# Side-chain substitutions in a minibinder against a Planctomycetia cupin

The starting design is a 63-residue minibinder that lies against a largely loop-built surface of its target, a cupin from Planctomycetia. Its second helix supplies most of the interface, with help from the first helix and the N-terminus.

Starting binder: VSAAYYRGLVEDAVEKYRRAERLYLRAVRDGDSEEAAFQRFMLYYVQYYIDEFAQKARERAAQ

Target, possibly one domain of a larger protein: MIAAIRPSGTSCLSARCPATALGGLRQSICTNVQRKGIPWVAETFEIVDFAALPGIACPCGTARRGLMESESVPYSLHVTEISANARTHYHKRLTETYFILECDEDAALELNGEVIPVQPRQAVVVHPGTRHRAVGKMTVIIVASPKFDPADEWFD

Predicted complex (target, then binder):
């Protein structure tokens, strides 16, 4: 069951916005905020507010995972804050596409043992079987295709 | 997605959990404290998804 939530131009001064999400700001879309980041879904679009998604501790850092339950797309979308010393892993089924939002000066991806420097606004496609880890701190968008599966994370 | 889909995810996650248990116990036996700490984290991490997927399977089965 998918519920459409009113998209009206209700003023940001509405008291319905969670204070922690906006630091006291009010806006009409704040009335759509839910604890687990349940998306605003209609027949022709889906909206996910990543600020409303919980941060989940993961082997690579902290992940906010969106579109996990979406029935209209075959992938999931993640925003992940990666710590400096992620462990090398690979996937047997998943393809992960990284998009670098922010990173430290010395940030890199180690791909099949090769350390490759990264910069903001680069994208890296990691195919199944590719041993990979983040080196240094970064914030990344990850598209996981098919949807993220914690059982499809393997370590040598 | 169906209840069967989520039940499949639960089964796979439980198998991953049991592997992490075996690796944890081996690491403790071998005195590999860094590996033991990692596998203990993996136990909690995978348990979170077992619970989430099991809940989703129940919700879909009730529809």
């Amino acid at each position: 069951m998918i519920a459409a939530i009113r998209p009206s131009g209700t003023s940001c001064l509405s008291a319905r916005c969670p204070a922690t999400a906006l630091g006291g700001l009010r806006q009409s879309i704040c009335t759509n905020v839910q604890r687990k980041g349940i998306p605003w879904v209609a027949e022709t679009f889906e909206i996910v507010d990543f600020a409303a998604l919980p941060g989940i501790a993961c082997p690579c850092g902290t992940a906010r995972r969106g579109l996990m339950e979406s029935e209209s797309v075959p992938y999931s979308l993640h925003v992940t804050e990666i710590s400096a010393n992620a462990r090398t892993h690979y996937h047997k089924r998943l393809t992960e596409t990284y998009f670098i939002l922010e990173c430290d000066e010395d940030a890199a991806l180690e791909l099949n043992g090769e350390v490759i420097p990264v910069q903001p606004r680069q994208a890296v496609v990691v195919h199944p079987g590719t041993r990979h880890r983040a080196v240094g701190k970064m914030t990344v968008i990850i598209v996981a295709s098919p949807k993220f599966d914690p059982a499809d994370e393997w370590f040598d | 997605v169906s209840a069967a889909y989520y039940r499949g995810l639960v089964e796979d996650a439980v198998e991953k959990y049991r592997r992490a248990e075996r690796l944890y116990l081996r690491a403790v036996r071998d005195g590999d404290s860094e590996e033991a700490a990692f596998q203990r984290f993996m136990l909690y991490y995978v348990q979170y998804y077992i619970d989430e997927f099991a809940q989703k399977a129940r919700e879909r089965a009730a529809q």

Along binder helix 2, Phe38 meets target Arg87 and Phe155, while Phe41 and Tyr45 cover the target loop from Ala57 to Pro59. Further along the helix, Tyr49 and Phe53 gather around target Pro150. Salt bridges flank this aromatic face, joining binder Glu35, Lys56 and Arg60 to target Arg87, Glu69 and Glu71, respectively.

All structures and binding effects described here are computed predictions, not laboratory measurements. Each mutant is built on and compared with the reference, the best design so far, which is initially the starting design.

## 1. p.Phe53Glu

The substitution p.Phe53Glu is predicted to weaken binding greatly. Binder Phe53 rests on target Pro150, whereas the mutant cannot be placed with confidence. A carboxylate is probably a poor partner for the nonpolar proline ring. The starting design remains the reference.

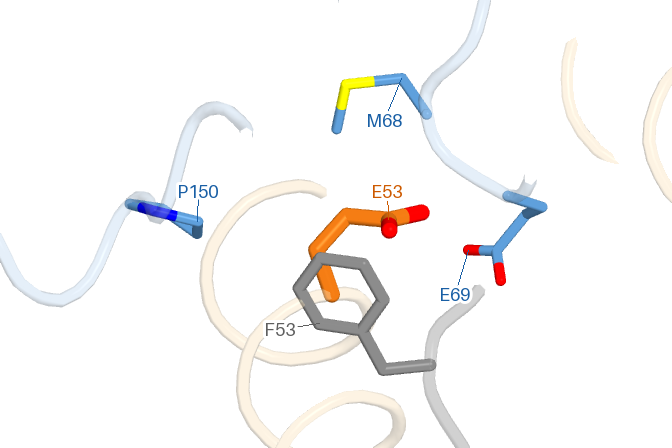
Close-up of p.Phe53Glu, with the old side chain gray, the new one orange, and target Met68, Glu69 and Pro150 blue. Each close-up shows one of several predicted models, with close polar atoms joined by dashes; the description keeps to bonds found in a majority of the models.

## 2. p.Tyr45Glu

For p.Tyr45Glu, the predicted effect is strongly negative, and the change is dropped. Binder Tyr45 covers target Ala57, Cys58 and Pro59 and hydrogen-bonds to Arg65. Glutamate could in principle pair with that arginine, but no reliable binding mode emerges, suggesting that charge cannot replace the ring.

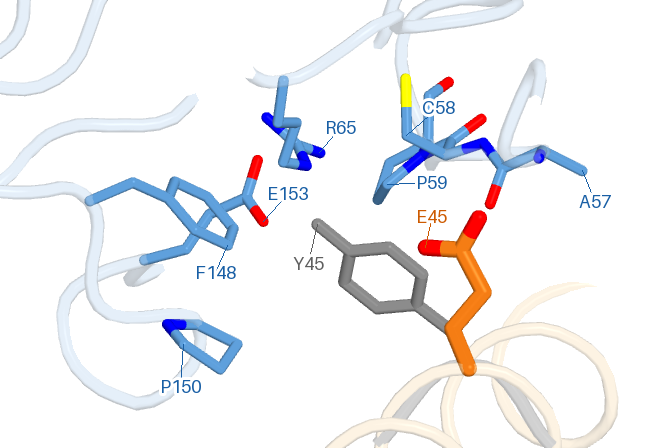
The p.Tyr45Glu mutant overlaid on the reference pose, near target Ala57, Cys58, Pro59 and Arg65.

## 3. p.Phe41Val

Binding is predicted to weaken with p.Phe41Val, so phenylalanine stays. Binder Phe41 lies against the same target segment, Ala57 to Pro59. The mutant's position is uncertain, but valine may be too short to cover this loop, and its branching is less suited to a helix.

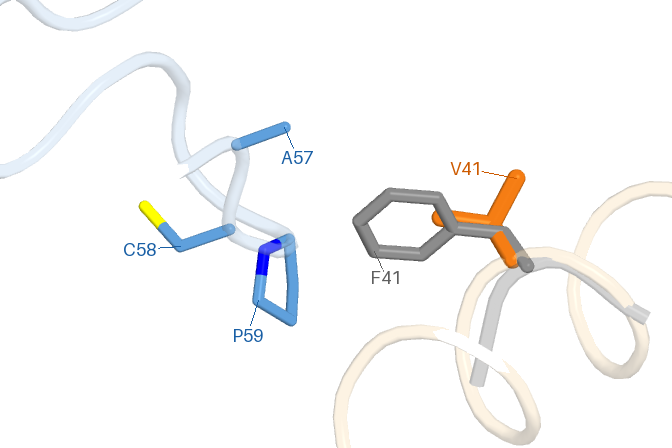
The p.Phe41Val mutant laid onto the reference pose beside target Ala57, Cys58 and Pro59.

## 4. p.Phe38Ser

A large negative effect is predicted for p.Phe38Ser, which is not kept. Binder Phe38 contacts target Arg87 and Phe155, whose flat groups make good partners for a ring. Small, polar serine likely leaves that surface uncovered, although the model gives no dependable arrangement.

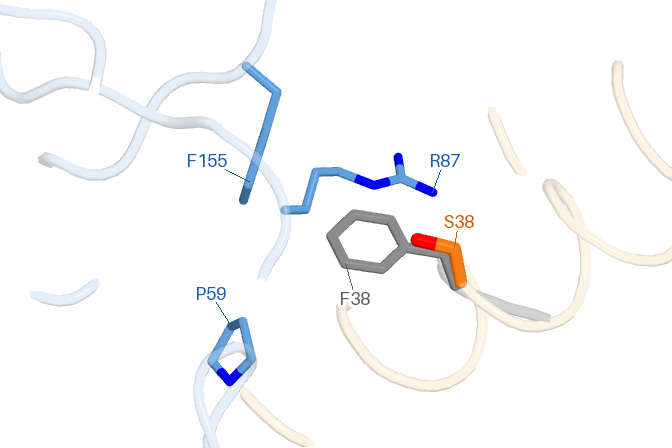
The p.Phe38Ser site with target Pro59, Arg87 and Phe155.

## 5. p.Tyr45Val

The p.Tyr45Val substitution is predicted to weaken binding sharply and is set aside. No clear docking geometry results. Valine is nonpolar, but it presumably lacks the reach to span target Ala57 to Pro59, and it has no hydroxyl to offer target Arg65.

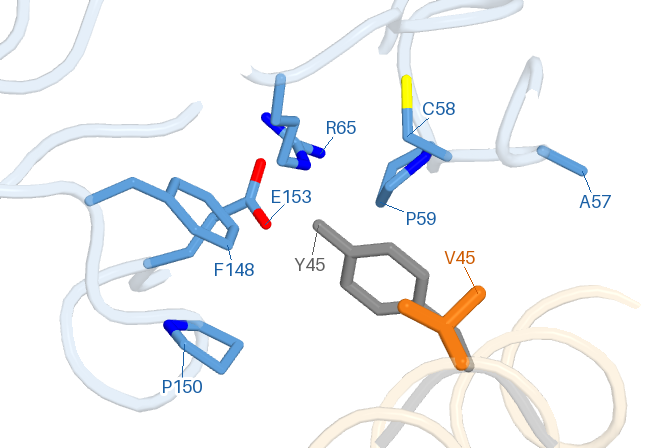
The p.Tyr45Val mutant superimposed on the reference pose, with target Ala57 to Pro59 and Arg65.

## 6. p.Phe41Trp

With p.Phe41Trp, predicted binding is much weaker, and the reference stands. How the larger ring would meet target Ala57 to Pro59 is unresolved. Since valine also loses ground, binder position 41 seems to depend on size and shape as well as hydrophobicity.

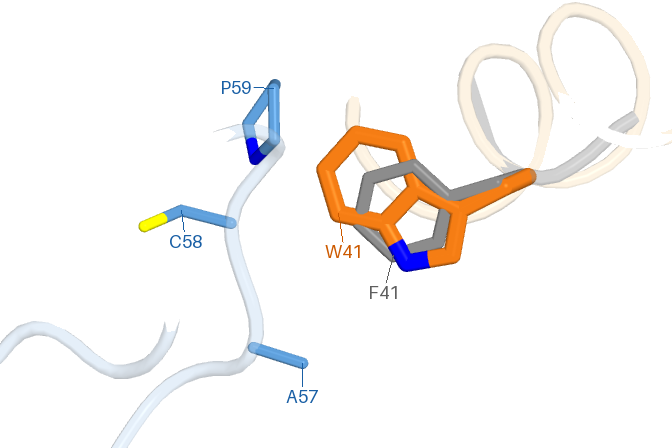
The p.Phe41Trp mutant placed on the reference pose next to target Ala57, Cys58 and Pro59.

## 7. p.Phe38Tyr

The predicted effect of p.Phe38Tyr is strongly negative, so it is discarded. Only a hydroxyl is added to the ring facing target Arg87 and Phe155, yet the complex becomes uncertain. Crowding or burial of that polar group could be responsible, but the contacts do not settle it.

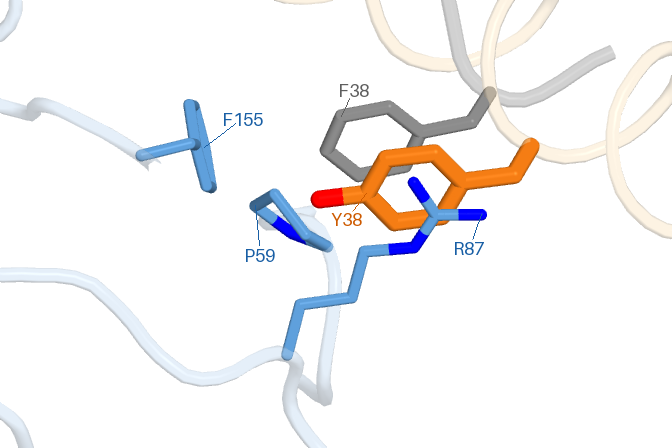
View of p.Phe38Tyr among target Pro59, Arg87 and Phe155.

## 8. p.Phe38Leu + p.Phe41His

Together, p.Phe38Leu + p.Phe41His are predicted to weaken binding greatly, and neither is retained. Leucine removes the aromatic face offered to target Arg87 and Phe155, while histidine presents a smaller, more polar ring to the target's Ala57 to Pro59 loop. The mutant has no trustworthy placement, and the loss cannot be assigned to either substitution.

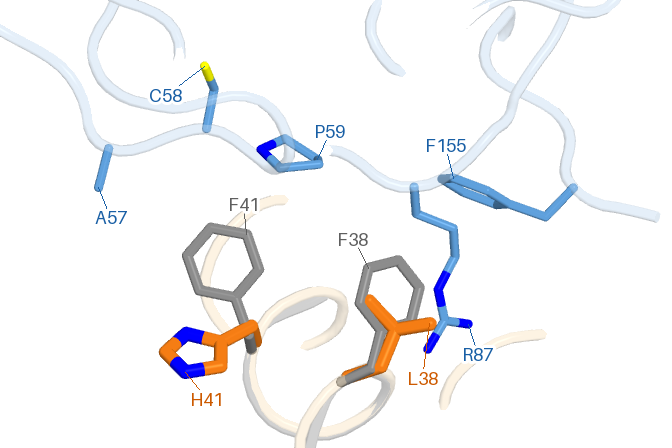
The p.Phe38Leu + p.Phe41His mutant overlaid on the reference pose, with target Ala57 to Pro59, Arg87 and Phe155.

## 9. p.Phe38Arg

Predicted binding weakens steeply with p.Phe38Arg, leaving the reference unchanged. The model does not settle on a bound arrangement. Arginine gives up the phenyl ring that meets target Phe155 and may also repel target Arg87.

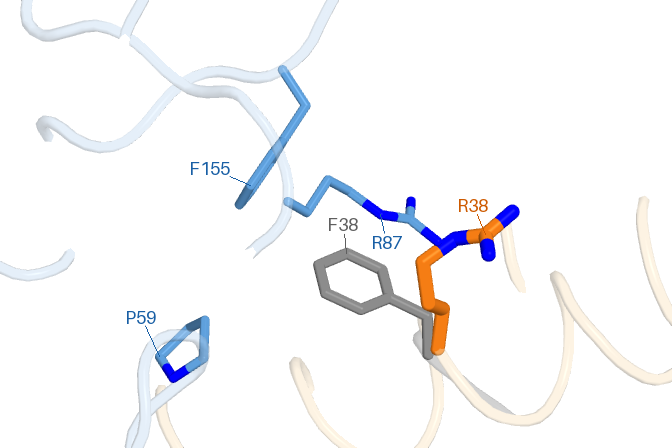
The p.Phe38Arg mutant laid onto the reference pose near target Pro59, Arg87 and Phe155.

## 10. p.Asp12Tyr + p.Tyr45Met

The pair p.Asp12Tyr + p.Tyr45Met has a large negative predicted effect and is not carried forward. Binder Asp12, in helix 1, sits near the like charge of target Asp149, and tyrosine removes that pairing. Methionine lacks the ring and hydroxyl that binder Tyr45 presents to target Ala57 to Pro59 and Arg65. The other position 45 mutants make methionine the likelier cause, but it is not tested alone and this mutant's geometry is doubtful.

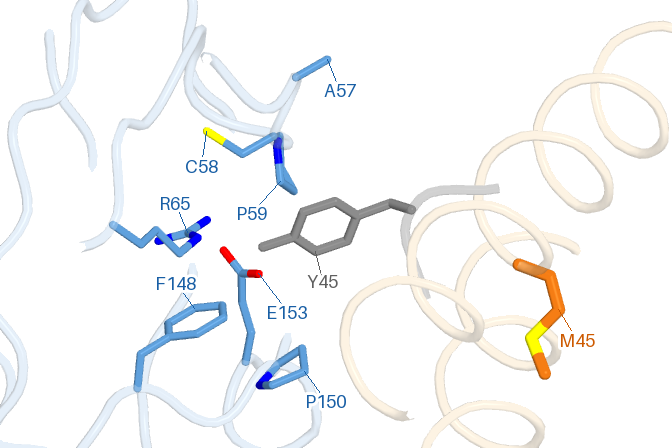
The p.Tyr45Met substitution superimposed on the reference pose, beside target Ala57 to Pro59 and Arg65.

## 11. p.Val1Arg + p.Lys16Asn

Combining p.Val1Arg + p.Lys16Asn is predicted to weaken binding, so both are dropped. In the reference, the backbone of binder Val1 hydrogen-bonds to target Glu71, and binder Lys16 touches target Ala151 and hydrogen-bonds to the backbone of Glu153. Asparagine may be too short to do the same, but the mutant is not reliably positioned and either substitution could be responsible.

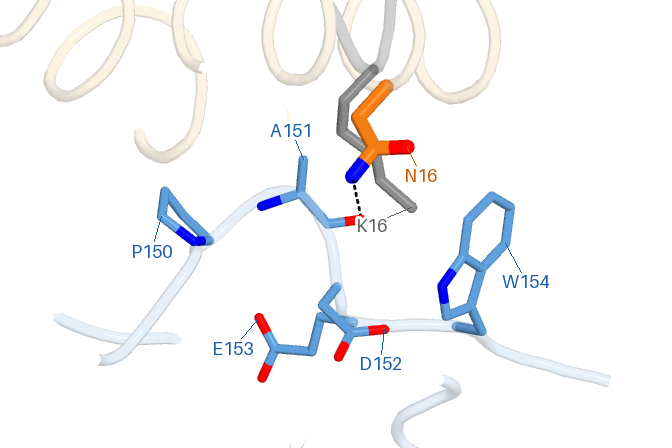
The p.Lys16Asn site with the target stretch from Pro150 to Trp154.

## 12. p.Phe38Gln

For p.Phe38Gln, the prediction is much weaker binding, and the reference holds. The amide has no well-defined placement against target Arg87 and Phe155. Taken with serine, tyrosine and arginine, this suggests that the site prefers a plain, nonpolar ring.

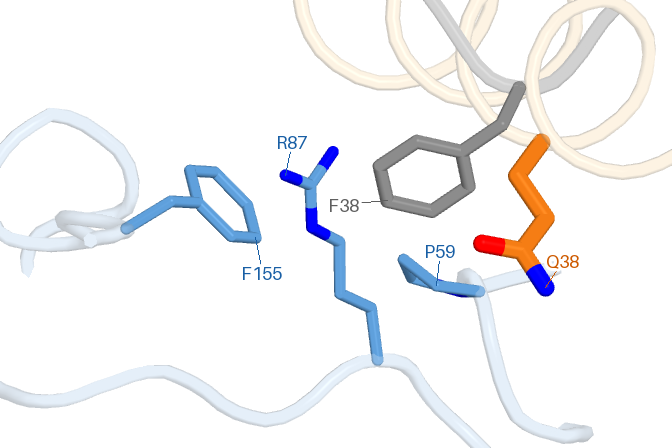
Close-up of p.Phe38Gln with target Pro59, Arg87 and Phe155.

## 13. p.Val1Leu

The substitution p.Val1Leu is predicted to strengthen binding, and this mutant becomes the reference. Binder Leu1 keeps the backbone hydrogen bond to target Glu71 and adds packing against target Glu69 and Lys147. Its longer side chain probably reaches the aliphatic portions of these charged residues.

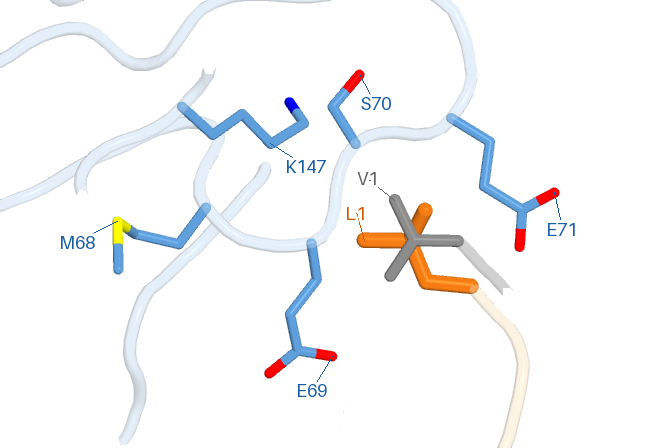
The p.Val1Leu site with target Met68 to Glu71 and Lys147.

## 14. p.Leu9Gln + p.Tyr44Ile

A negative effect is predicted for p.Leu9Gln + p.Tyr44Ile, so the reference keeps only p.Val1Leu. Binder residue 9 merely grazes target Asp149 in either form, and residue 44 has no stable target partner. Elsewhere, binder Leu1 loses its packing with target Glu69, and binder Lys16 loses a contact it has with target Pro150 in the reference. An indirect shift in fit is plausible, as the substituted residues' own contacts do not explain the result.

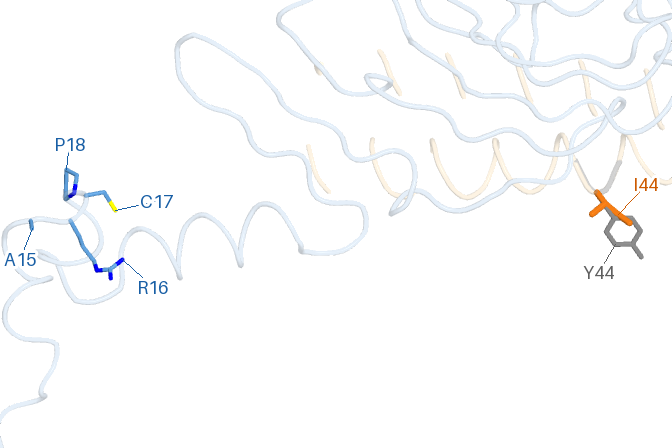
View of p.Tyr44Ile with target Ala15, Arg16, Cys17 and Pro18.

## 15. p.Tyr44Asp + p.Tyr49Trp

The predicted effect of p.Tyr44Asp + p.Tyr49Trp is positive, and both join the reference. Binder Trp49 retains tyrosine's contacts with target Phe148 and Pro150, trades the hydrogen bond to target Arg65 for packing against it, and reaches target Met68. Binder Asp44, like the tyrosine before it, makes no lasting target contact.

Other binder residues adjust. Lys16 exchanges its contact with target Pro150 for a hydrogen bond to the Ala151 backbone, Met42 picks up target Phe155, and Tyr45 loses target Ala57 and its hydrogen bond to Arg65. The broader indole ring is a plausible source of the gain, but neither substitution is tested alone.

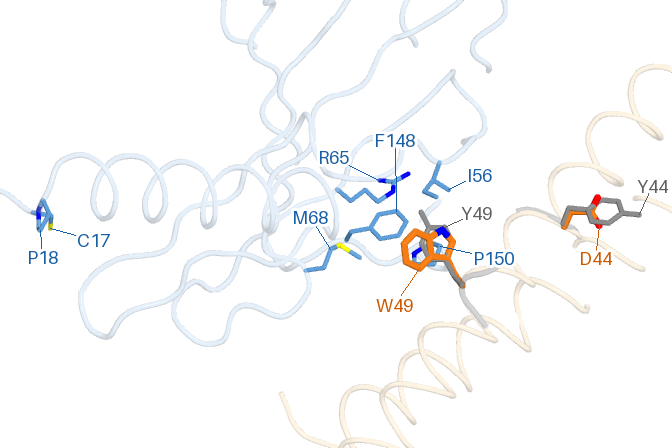
The p.Tyr44Asp + p.Tyr49Trp sites, with target residues including Arg65, Met68, Phe148 and Pro150.

## 16. p.Asp12Arg

Binding is predicted to strengthen with p.Asp12Arg, which is carried forward. A salt bridge from binder Arg12 to target Asp149 replaces a close pair of negative charges, likely turning repulsion into attraction. Binder Leu1 also gains packing with target Glu71, and binder Arg19 with target Trp154. Binder Lys16 returns to target Pro150 and releases the Ala151 backbone.

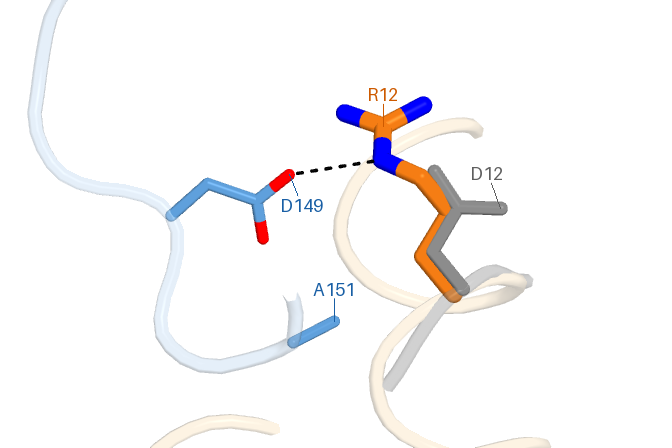
Close-up of p.Asp12Arg with target Asp149 and Ala151.

## Final design and target preferences

The best design carries p.Val1Leu + p.Asp12Arg + p.Tyr44Asp + p.Tyr49Trp. It is predicted to bind far better than the starting design, and its interface is modelled with confidence.

Final binder: LSAAYYRGLVERAVEKYRRAERLYLRAVRDGDSEEAAFQRFMLDYVQYWIDEFAQKARERAAQ

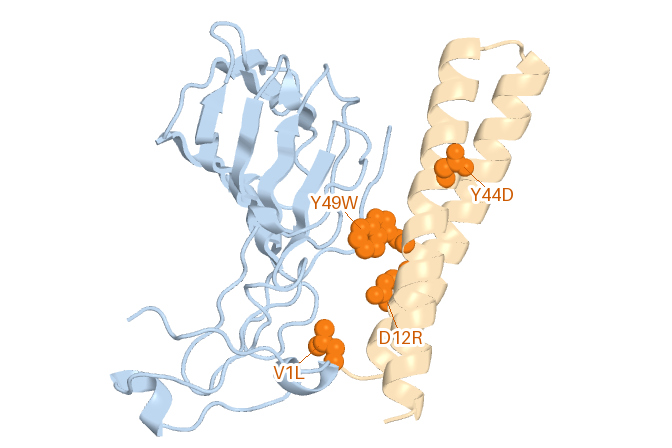
The whole final complex, with the target pale blue, the binder pale orange and side chains that differ from the start as orange spheres.

The predictions favor an aromatic face on binder helix 2: Phe38 against target Arg87 and Phe155, Phe41 and Tyr45 over the target's Cys58 and Pro59, and Phe53 on target Pro150. At binder position 49 they favor tryptophan, at least alongside Asp44, spanning target Arg65, Met68, Phe148 and Pro150.

Around this core, they favor leucine at binder position 1 and arginine at position 12, opposite target Asp149. Binder Lys16 and the salt bridges from Glu35, Lys56 and Arg60 persist, though their individual contributions are untested. The predictions argue against a negative charge beside target Asp149 and against smaller or charged replacements for the core rings. Even related aromatics, tyrosine at binder position 38 and tryptophan at 41, are predicted to weaken binding greatly.